The target is an ACT domain-containing protein from an Actinomycetes bacterium.

Target sequence: MTIDPTASTTASVVEVYADDEVGRFARIAMILSGEGVDVTAARATTIGDRIVDVFYVQINGEKIEASEDVAELRHAIIDGLEDS

Starting antibody Fv, numbered sequentially along each chain: VH: EVQLQESGPSLVKPSQTLSLTCSVTGDSVTNNFWSWIRKFPGNKLEYMGYILNDEIIYYHPSLKSRISITRDTSKNQYYLQLNSVTTEDTATYYCARFGMDYWGQGTSVTVSS VL: DIVLTQSPATLSVTPGDSVSLSCRASQSVSKNLHWYQQKSHESPRLLIKYASTLQSGIPSRFSGSGSGTDFTLSINSVETEDFGMYFCQQFNSLPFTFGGGTKLEIK

Predicted complex (target, then binder):
Amino acid sequence: MTIDPTASTTASVVEVYADDEVGRFARIAMILSGEGVDVTAARATTIGDRIVDVFYVQINGEKIEASEDVAELRHAIIDGLEDS
Amino acid sequence: EVQLQESGPSLVKPSQTLSLTCSVTGDSVTNNFWSWIRKFPGNKLEYMGYILNDEIIYYHPSLKSRISITRDTSKNQYYLQLNSVTTEDTATYYCARFGMDYWGQGTSVTVSS
Amino acid sequence: DIVLTQSPATLSVTPGDSVSLSCRASQSVSKNLHWYQQKSHESPRLLIKYASTLQSGIPSRFSGSGSGTDFTLSINSVETEDFGMYFCQQFNSLPFTFGGGTKLEIK
């Protein structure tokens, strides 16, 4: 899972590499929304034989660039994707 | 402050189409996923579906044959259409931001002949 | 579908009592569970997100705990404005589902 504030001029890009499970996309979207993060676009795309959920995100119209904000978001997503 | 407001008919006849509008202020409908939820008599809540944009939409499987969720970004609104309603569709309908942090007031819809 | 079973269905208490409400999931939902309050004639209000995180603006007398299949909402020293319905909701798997609710009422 990556968060890249440089991949877009207007948004940070969150990429989650997963062997796709039903509802994982919606779970990630709920986690992002619960952290107060705006999702301006999203898609599932294929890189090799894996599905990658991609979210374009902002807070108050700005990229998420502060290292502690990025870390907090990363931990929230990882905790929410934890299966057991 | 984000605010959501449902609007539409309070009475719909069986076999007709229920159409509801959610008007959003304080946020752009393009910024998030947006939800429809309903509450049946007896306090049963059902998550009906969500929309992000024209290509990313989810519908509850039991409703998939007769539900449509759409949006109009120029009006900052999103919509619920439920076809072929029966008395079992009588409920209070809510729009909500996907994070469930902001809900509309709810609109009571009765399906009766 | 993941079934959420809330117990008790009704809880009668006197203001000042401390209470615990249960939500049990038919399979693990990890921490992907929210708690809501709904008073008469009002919309649901998010109280607790991710099983244990207090939503901004919610009084600290509310707390949540649990993971997997067993979850608890606790209200320490119930106030008169706390009476109403309480629902749990899972977002681990589609379709998202709600519990049947617990009615908190005055004894």

All structures and binding effects here are model predictions, and experiments might show otherwise.

## Round 1: light S30R/F91Y

Light S30 hydrogen-bonds to the backbone of target E82, and light F91 packs against target R27 and M30. The double mutant is predicted to bind better and becomes the best design so far. Light R30 forms a salt bridge with target D83, hydrogen-bonds to the L81 backbone and lies against E82, while light Y91 keeps only the M30 contact. Arginine's reach to the target's acidic tail may outweigh its closeness to the positive R27, although neither mutation is tested alone.

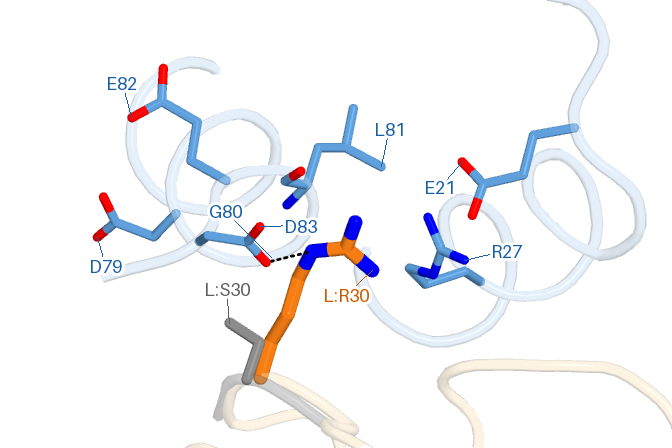
Light S30R near target R27, L81, E82 and D83, with the old side chain in gray, the new one in orange and target residues in blue. Here and below, any dashes link polar atoms that lie close in one sampled model; the discussion ignores those that don't recur across predictions.

## Round 2: heavy N31Y/Y50I

Heavy N31 rests on target D38 and makes a backbone-to-backbone hydrogen bond with V39, while heavy Y50 packs against target A26. The result is a large predicted loss. The variant has no reliable placement on the target, so its contacts cannot show which mutation is responsible.

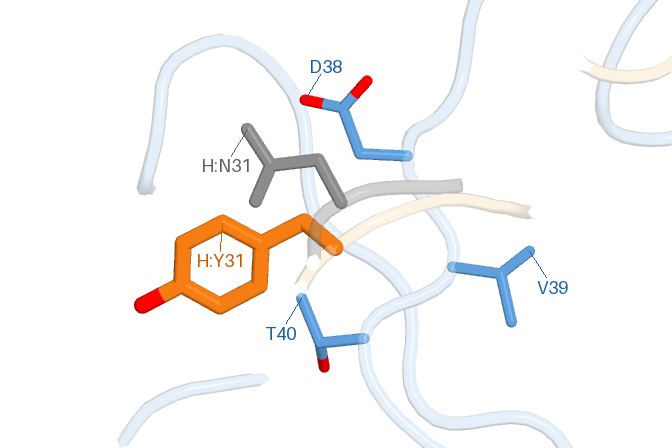
Heavy N31Y, overlaid on the earlier pose, beside target D38, V39 and T40.

## Round 3: heavy F33L, light Y91S

Heavy F33 covers target F25, A29 and V39, and light Y91 touches target M30. Predicted binding is essentially unchanged, and the round 1 design stays. Heavy L33 keeps A29 and V39 but loses F25, and light S91 still reaches M30. Heavy F98 adds a contact with target A26 and light Y50 shifts onto target M30, so neighbors may compensate for the smaller side chains.

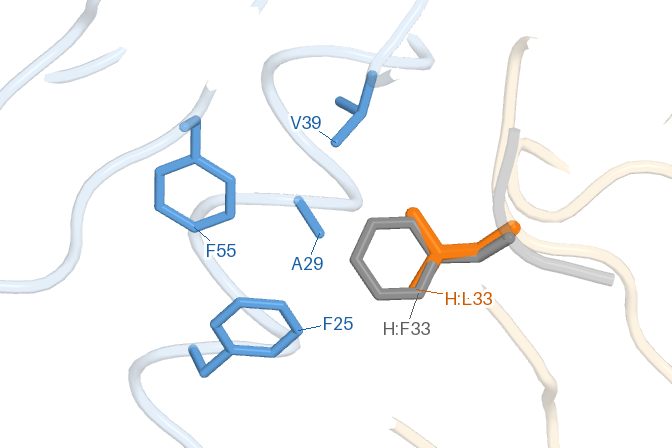
Heavy F33L among target F25, A29, V39 and F55.

## Round 4: light N92D/L94R

Light N92 hydrogen-bonds to target R27, and light L94 sits against target G23 and A26. This pair is predicted to bind far worse, and no dependable pose emerges. Aspartate could in principle pair with R27, but arginine at light 94 would bring a charge to a small nonpolar patch near that same positive residue, which may be costly.

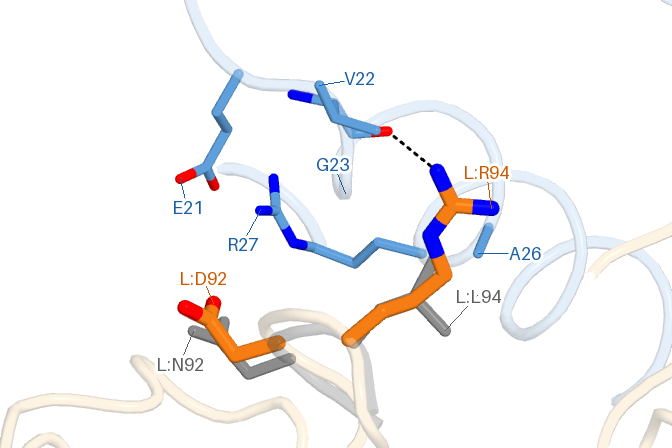
Light N92D/L94R beside target G23, A26 and R27.

## Round 5: light R30K/F96I

Light R30 contacts target L81, E82 and D83, and light F96 packs on target A26 and M30. A large predicted loss follows, with the binding position uncertain. Lysine keeps the charge but offers fewer hydrogen bonds than arginine, and isoleucine lacks the ring's broad face. Either difference could matter.

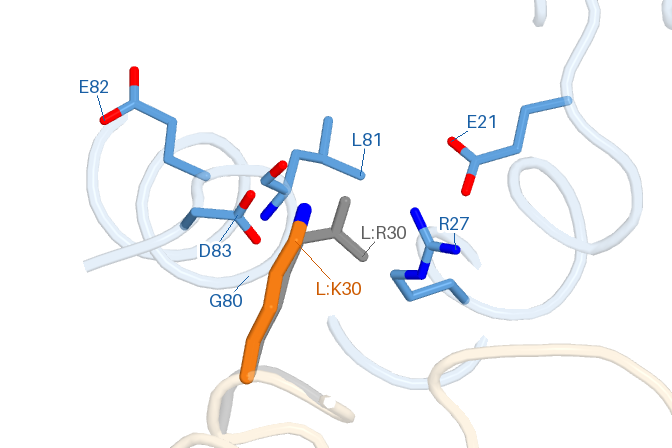
Light R30K, overlaid on the earlier pose, near target R27, L81, E82 and D83.

## Round 6: heavy N31D/Y50R

Heavy N31 again starts against target D38 and V39, and heavy Y50 against target A26. The variant is predicted to bind much worse and finds no settled pose. Plausibly, the new aspartate is repelled by target D38, which already has heavy D27 nearby, while arginine is a poor partner for alanine's methyl group.

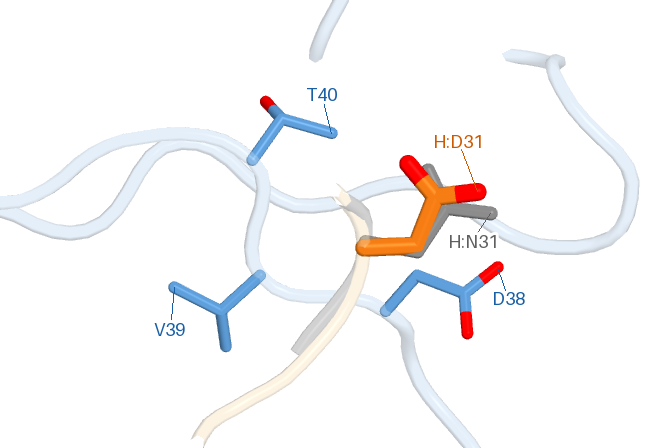
Heavy N31D, overlaid on the earlier pose, beside target D38, V39 and T40.

## Round 7: light R30L/F96V

Light R30 holds the salt bridge to target D83, and light F96 lies over target A26 and M30. The predicted loss is large, and the complex is too uncertain to read contacts from. Leucine cannot form a salt bridge, and valine covers less surface than phenylalanine. As in round 5, both positions change together, so their effects cannot be separated.

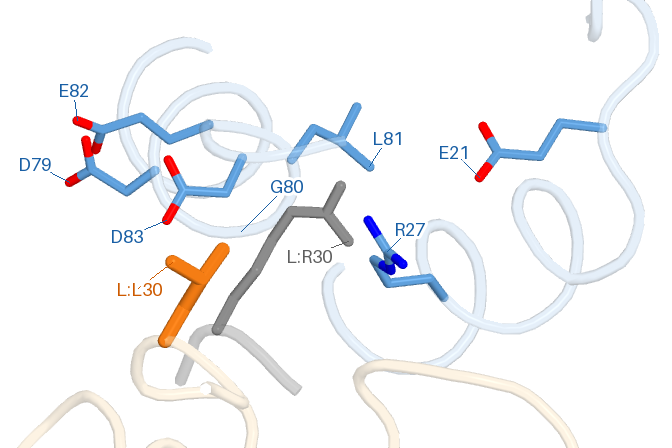
Light R30L near target R27, L81, E82 and D83.

## Round 8: heavy Y50H/G99S

Heavy Y50 contacts target A26, while heavy G99, in CDR-H3, only grazes target M30 and S33. The mutations bring a large predicted loss, with no trustworthy pose to explain it. Histidine is smaller and more polar than tyrosine and may cover A26 less well, but the serine could also contribute.

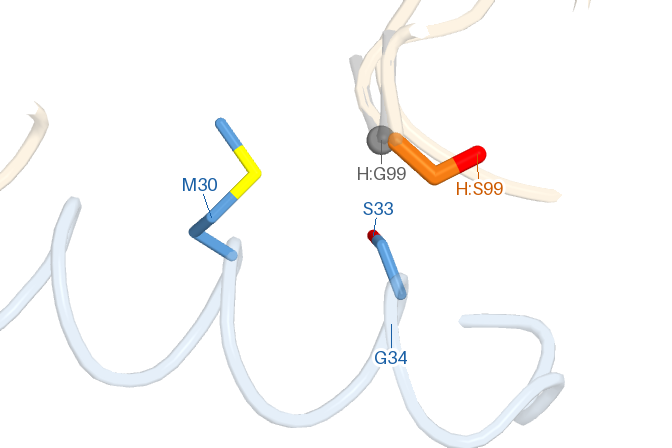
Heavy G99S next to target M30, S33 and G34.

## Round 9: heavy F98T/G99S, light N32L

Heavy F98 packs against target A29 and M30, and heavy G99 lies at the edge of target M30 and S33. Light N32 touches target R27 and hydrogen-bonds to the G80 backbone. The triple mutant is predicted to bind worse. Heavy T98 keeps only M30, heavy S99 meets S33, and light L32 touches G80 without the hydrogen bond. Heavy-chain contacts with target V39 and A41 also drop away, suggesting a looser fit beyond the mutated sites.

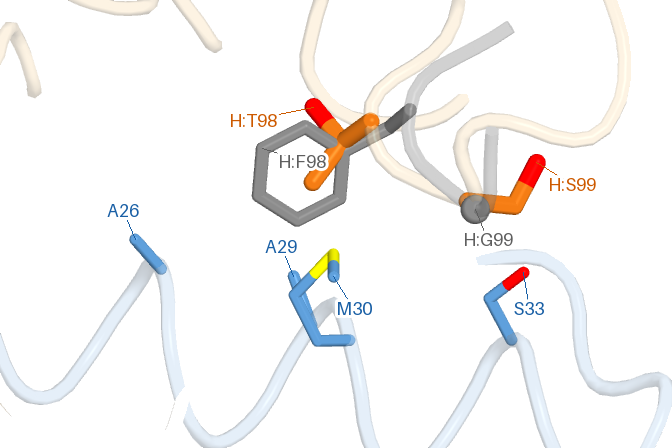
Heavy F98T/G99S facing target A29, M30 and S33.

## Round 10: heavy Y50I, light L94S

Heavy Y50 and light L94 both touch target A26, and light L94 also meets G23. The outcome is a predicted loss. Neither replacement keeps a stable target contact, and heavy N31 loses its hold on target D38 and V39. The shorter side chains probably fail to reach the start of the target helix. Since heavy Y50I allows a pose here, heavy N31Y may have contributed to the larger loss in round 2.

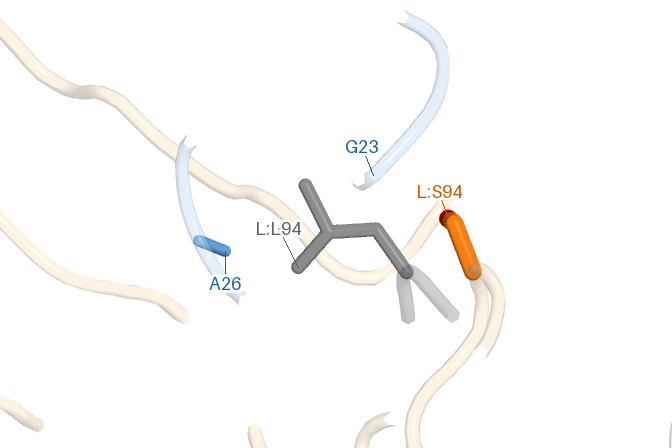
Light L94S opposite target G23 and A26.

## Round 11: heavy L52F/I56T/F98M

In CDR-H2, heavy L52 packs on target V39, A41 and A42, and heavy I56 on target F25 and A42. Heavy F98 covers target A29 and M30. Together the mutations give a predicted gain and join those from round 1 in the best design so far. Heavy F52 retains all three partners, heavy T56 keeps F25, and heavy M98 adds S33 to A29 and M30. Heavy N31 moves from target D38 to T40, and heavy N32 gains a hydrogen bond to the target V39 backbone. A broader ring on the strand and a flexible methionine along the helix may fit more closely, though no single mutation can be credited.

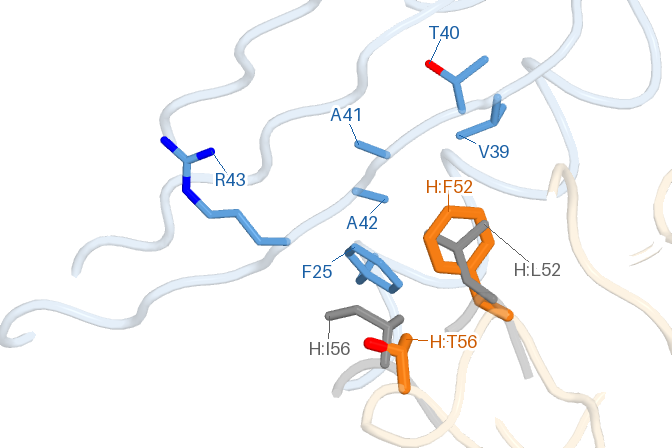
Heavy L52F/I56T against target F25, V39, A41 and A42.

## Round 12: heavy N31R, light Y50R

Heavy N31 now touches target T40. Light Y50 packs against target I31, G34, E35 and A76, with hydrogen bonds to I31 and E35. The variant is predicted to bind better, and both arginines are carried forward in the best design so far. Heavy R31 forms a salt bridge with target D38, and light R50 forms one with target E35 while still touching A76. Pairing these two acidic residues appears to repay the loss of several tyrosine contacts.

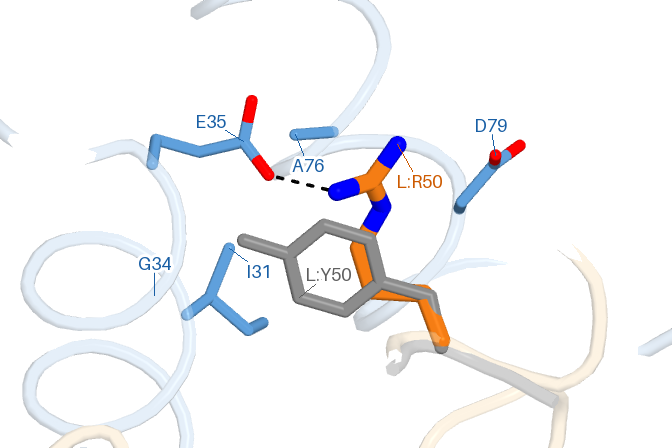
Light Y50R near target I31, E35 and A76.

## Round 13: heavy N32D/M98P, light R50L

Heavy N32 hydrogen-bonds to target D38 and the V39 backbone, heavy M98 spans target A29, M30 and S33, and light R50 pairs with target E35. Replacing all three causes a large predicted loss. Heavy D32 keeps the backbone pairing with V39 but trades the D38 bond for one to S33, heavy P98 scarcely reaches the target, and light L50 retains only A76. Lost helix packing, a lost salt bridge and added negative charge near D38 may all contribute.

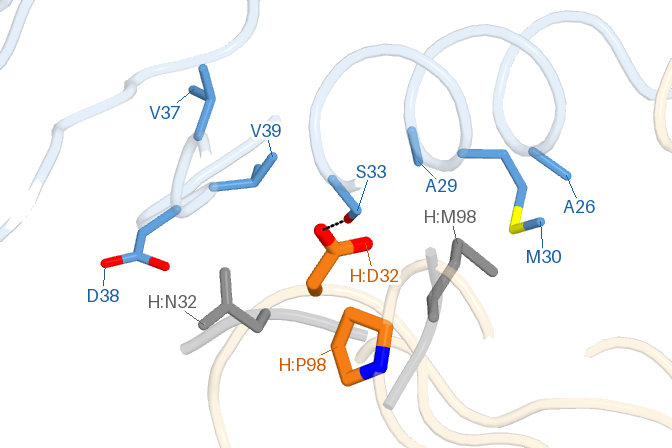
Heavy N32D/M98P beside target A29, M30, S33, D38 and V39.

## Round 14: heavy R31K, light N92Q

Heavy R31 packs against and pairs with target D38, and light N92 hydrogen-bonds through its backbone to target R27. This variant is predicted to bind worse than the round 12 design. Both polar interactions survive, with heavy K31 now packing on target T40 instead. Elsewhere, hydrogen bonds from light R30 to target L81 and from light S67 to target S84 disappear. A weaker hold on the tail is possible, but the contacts offer no clear cause.

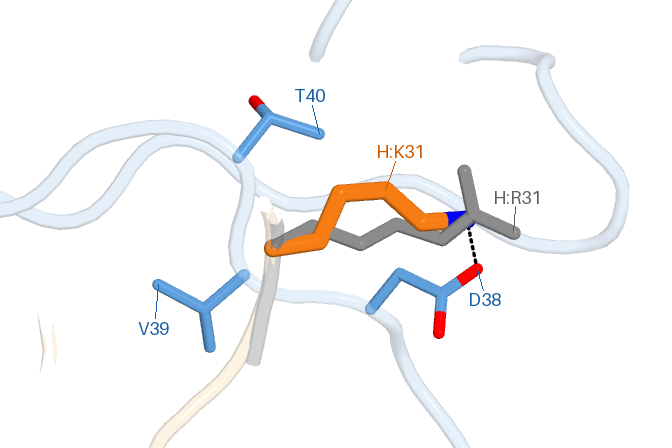
Heavy R31K next to target D38, V39 and T40.

## Round 15: heavy N32M/F33D, light Y91F

Heavy N32 hydrogen-bonds to target D38 and V39, heavy F33 covers target F25, A29 and V39, and light Y91 touches target M30. The combination is predicted to bind far worse. Heavy M32 packs on S33, V37 and D38 without the hydrogen bonds, and heavy D33 makes only glancing contact with A29. Light F91 adds R27 and I31, apparently too little to compensate. Given the leucine in round 3, heavy 33 seems to need nonpolar character more than a ring.

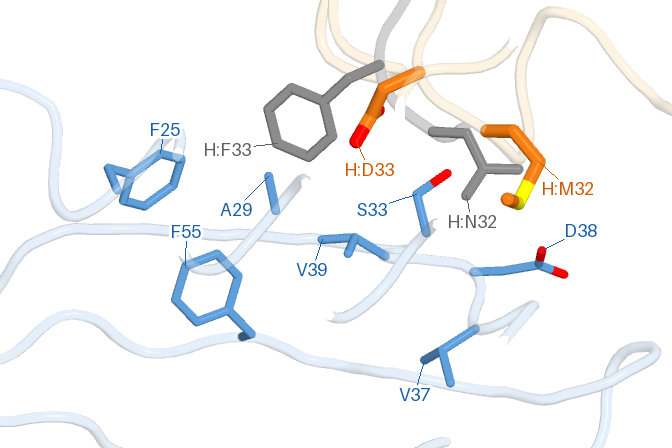
Heavy N32M/F33D among target F25, A29, D38 and V39.

## Round 16: heavy N32I, light N92S

Heavy N32 bonds to target D38 and V39, and the light N92 backbone bonds to target R27. The pair produces a large predicted loss. Light S92 preserves its backbone bond, whereas heavy I32 merely packs on V39. Heavy F33 loses target V39, and heavy F52 loses V39 and A41. The asparagine's hydrogen bonds probably hold the heavy loops against the target strand.

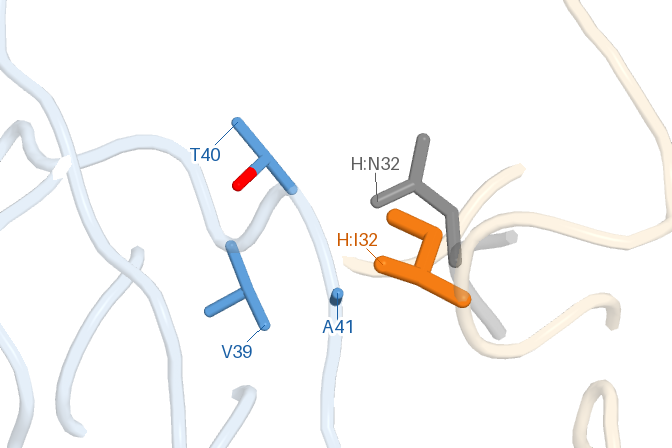
Heavy N32I, with the old binder overlaid on the new pose, beside target V39, T40 and A41.

## Overall best design

The round 12 design is the best overall, carrying heavy N31R/L52F/I56T/F98M and light S30R/Y50R/F91Y. It is predicted to bind far better than the starting antibody, with a confidently modelled interface.

Final sequence: VH: EVQLQESGPSLVKPSQTLSLTCSVTGDSVTRNFWSWIRKFPGNKLEYMGYIFNDETIYYHPSLKSRISITRDTSKNQYYLQLNSVTTEDTATYYCARMGMDYWGQGTSVTVSS VL: DIVLTQSPATLSVTPGDSVSLSCRASQSVRKNLHWYQQKSHESPRLLIKRASTLQSGIPSRFSGSGSGTDFTLSINSVETEDFGMYFCQQYNSLPFTFGGGTKLEIK

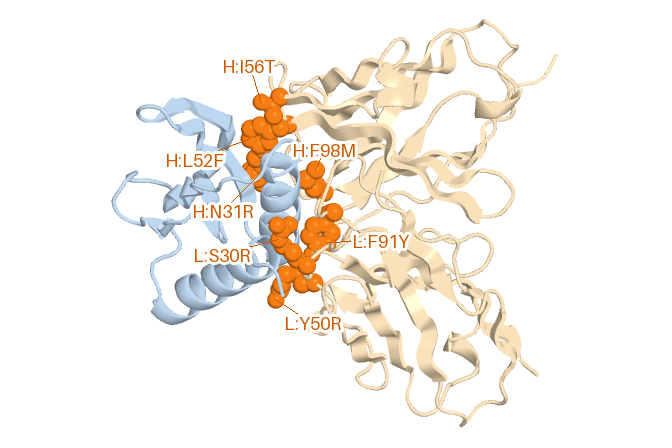
The whole final complex, with the target in pale blue, the binder in pale orange and side chains that differ from the start as orange spheres.

## What the target wants from a binder

The predictions favor a largely nonpolar center bordered by positive charges, although every round combines mutations, so individual preferences are inferred. On the target helix, G23 and A26 suit light L94 and an aromatic heavy Y50, while A26, A29 and M30 are covered by light F96 and heavy M98. Heavy 33 favors a hydrophobic side chain over target A29 and V39, and heavy F52 covers V39, A41 and A42.

Around this center, the predictions favor arginines at heavy 31, light 50 and light 30, facing target D38, E35 and D83 respectively. Heavy 32 favors asparagine, whose neutral amide bonds to target D38 and the V39 backbone.

The predictions argue against acidic residues near target D38, charges on the nonpolar patches, shorter side chains around target A26, and replacing heavy N32. Lysine should not be assumed to stand in for arginine, since both variants containing that swap are predicted to bind worse.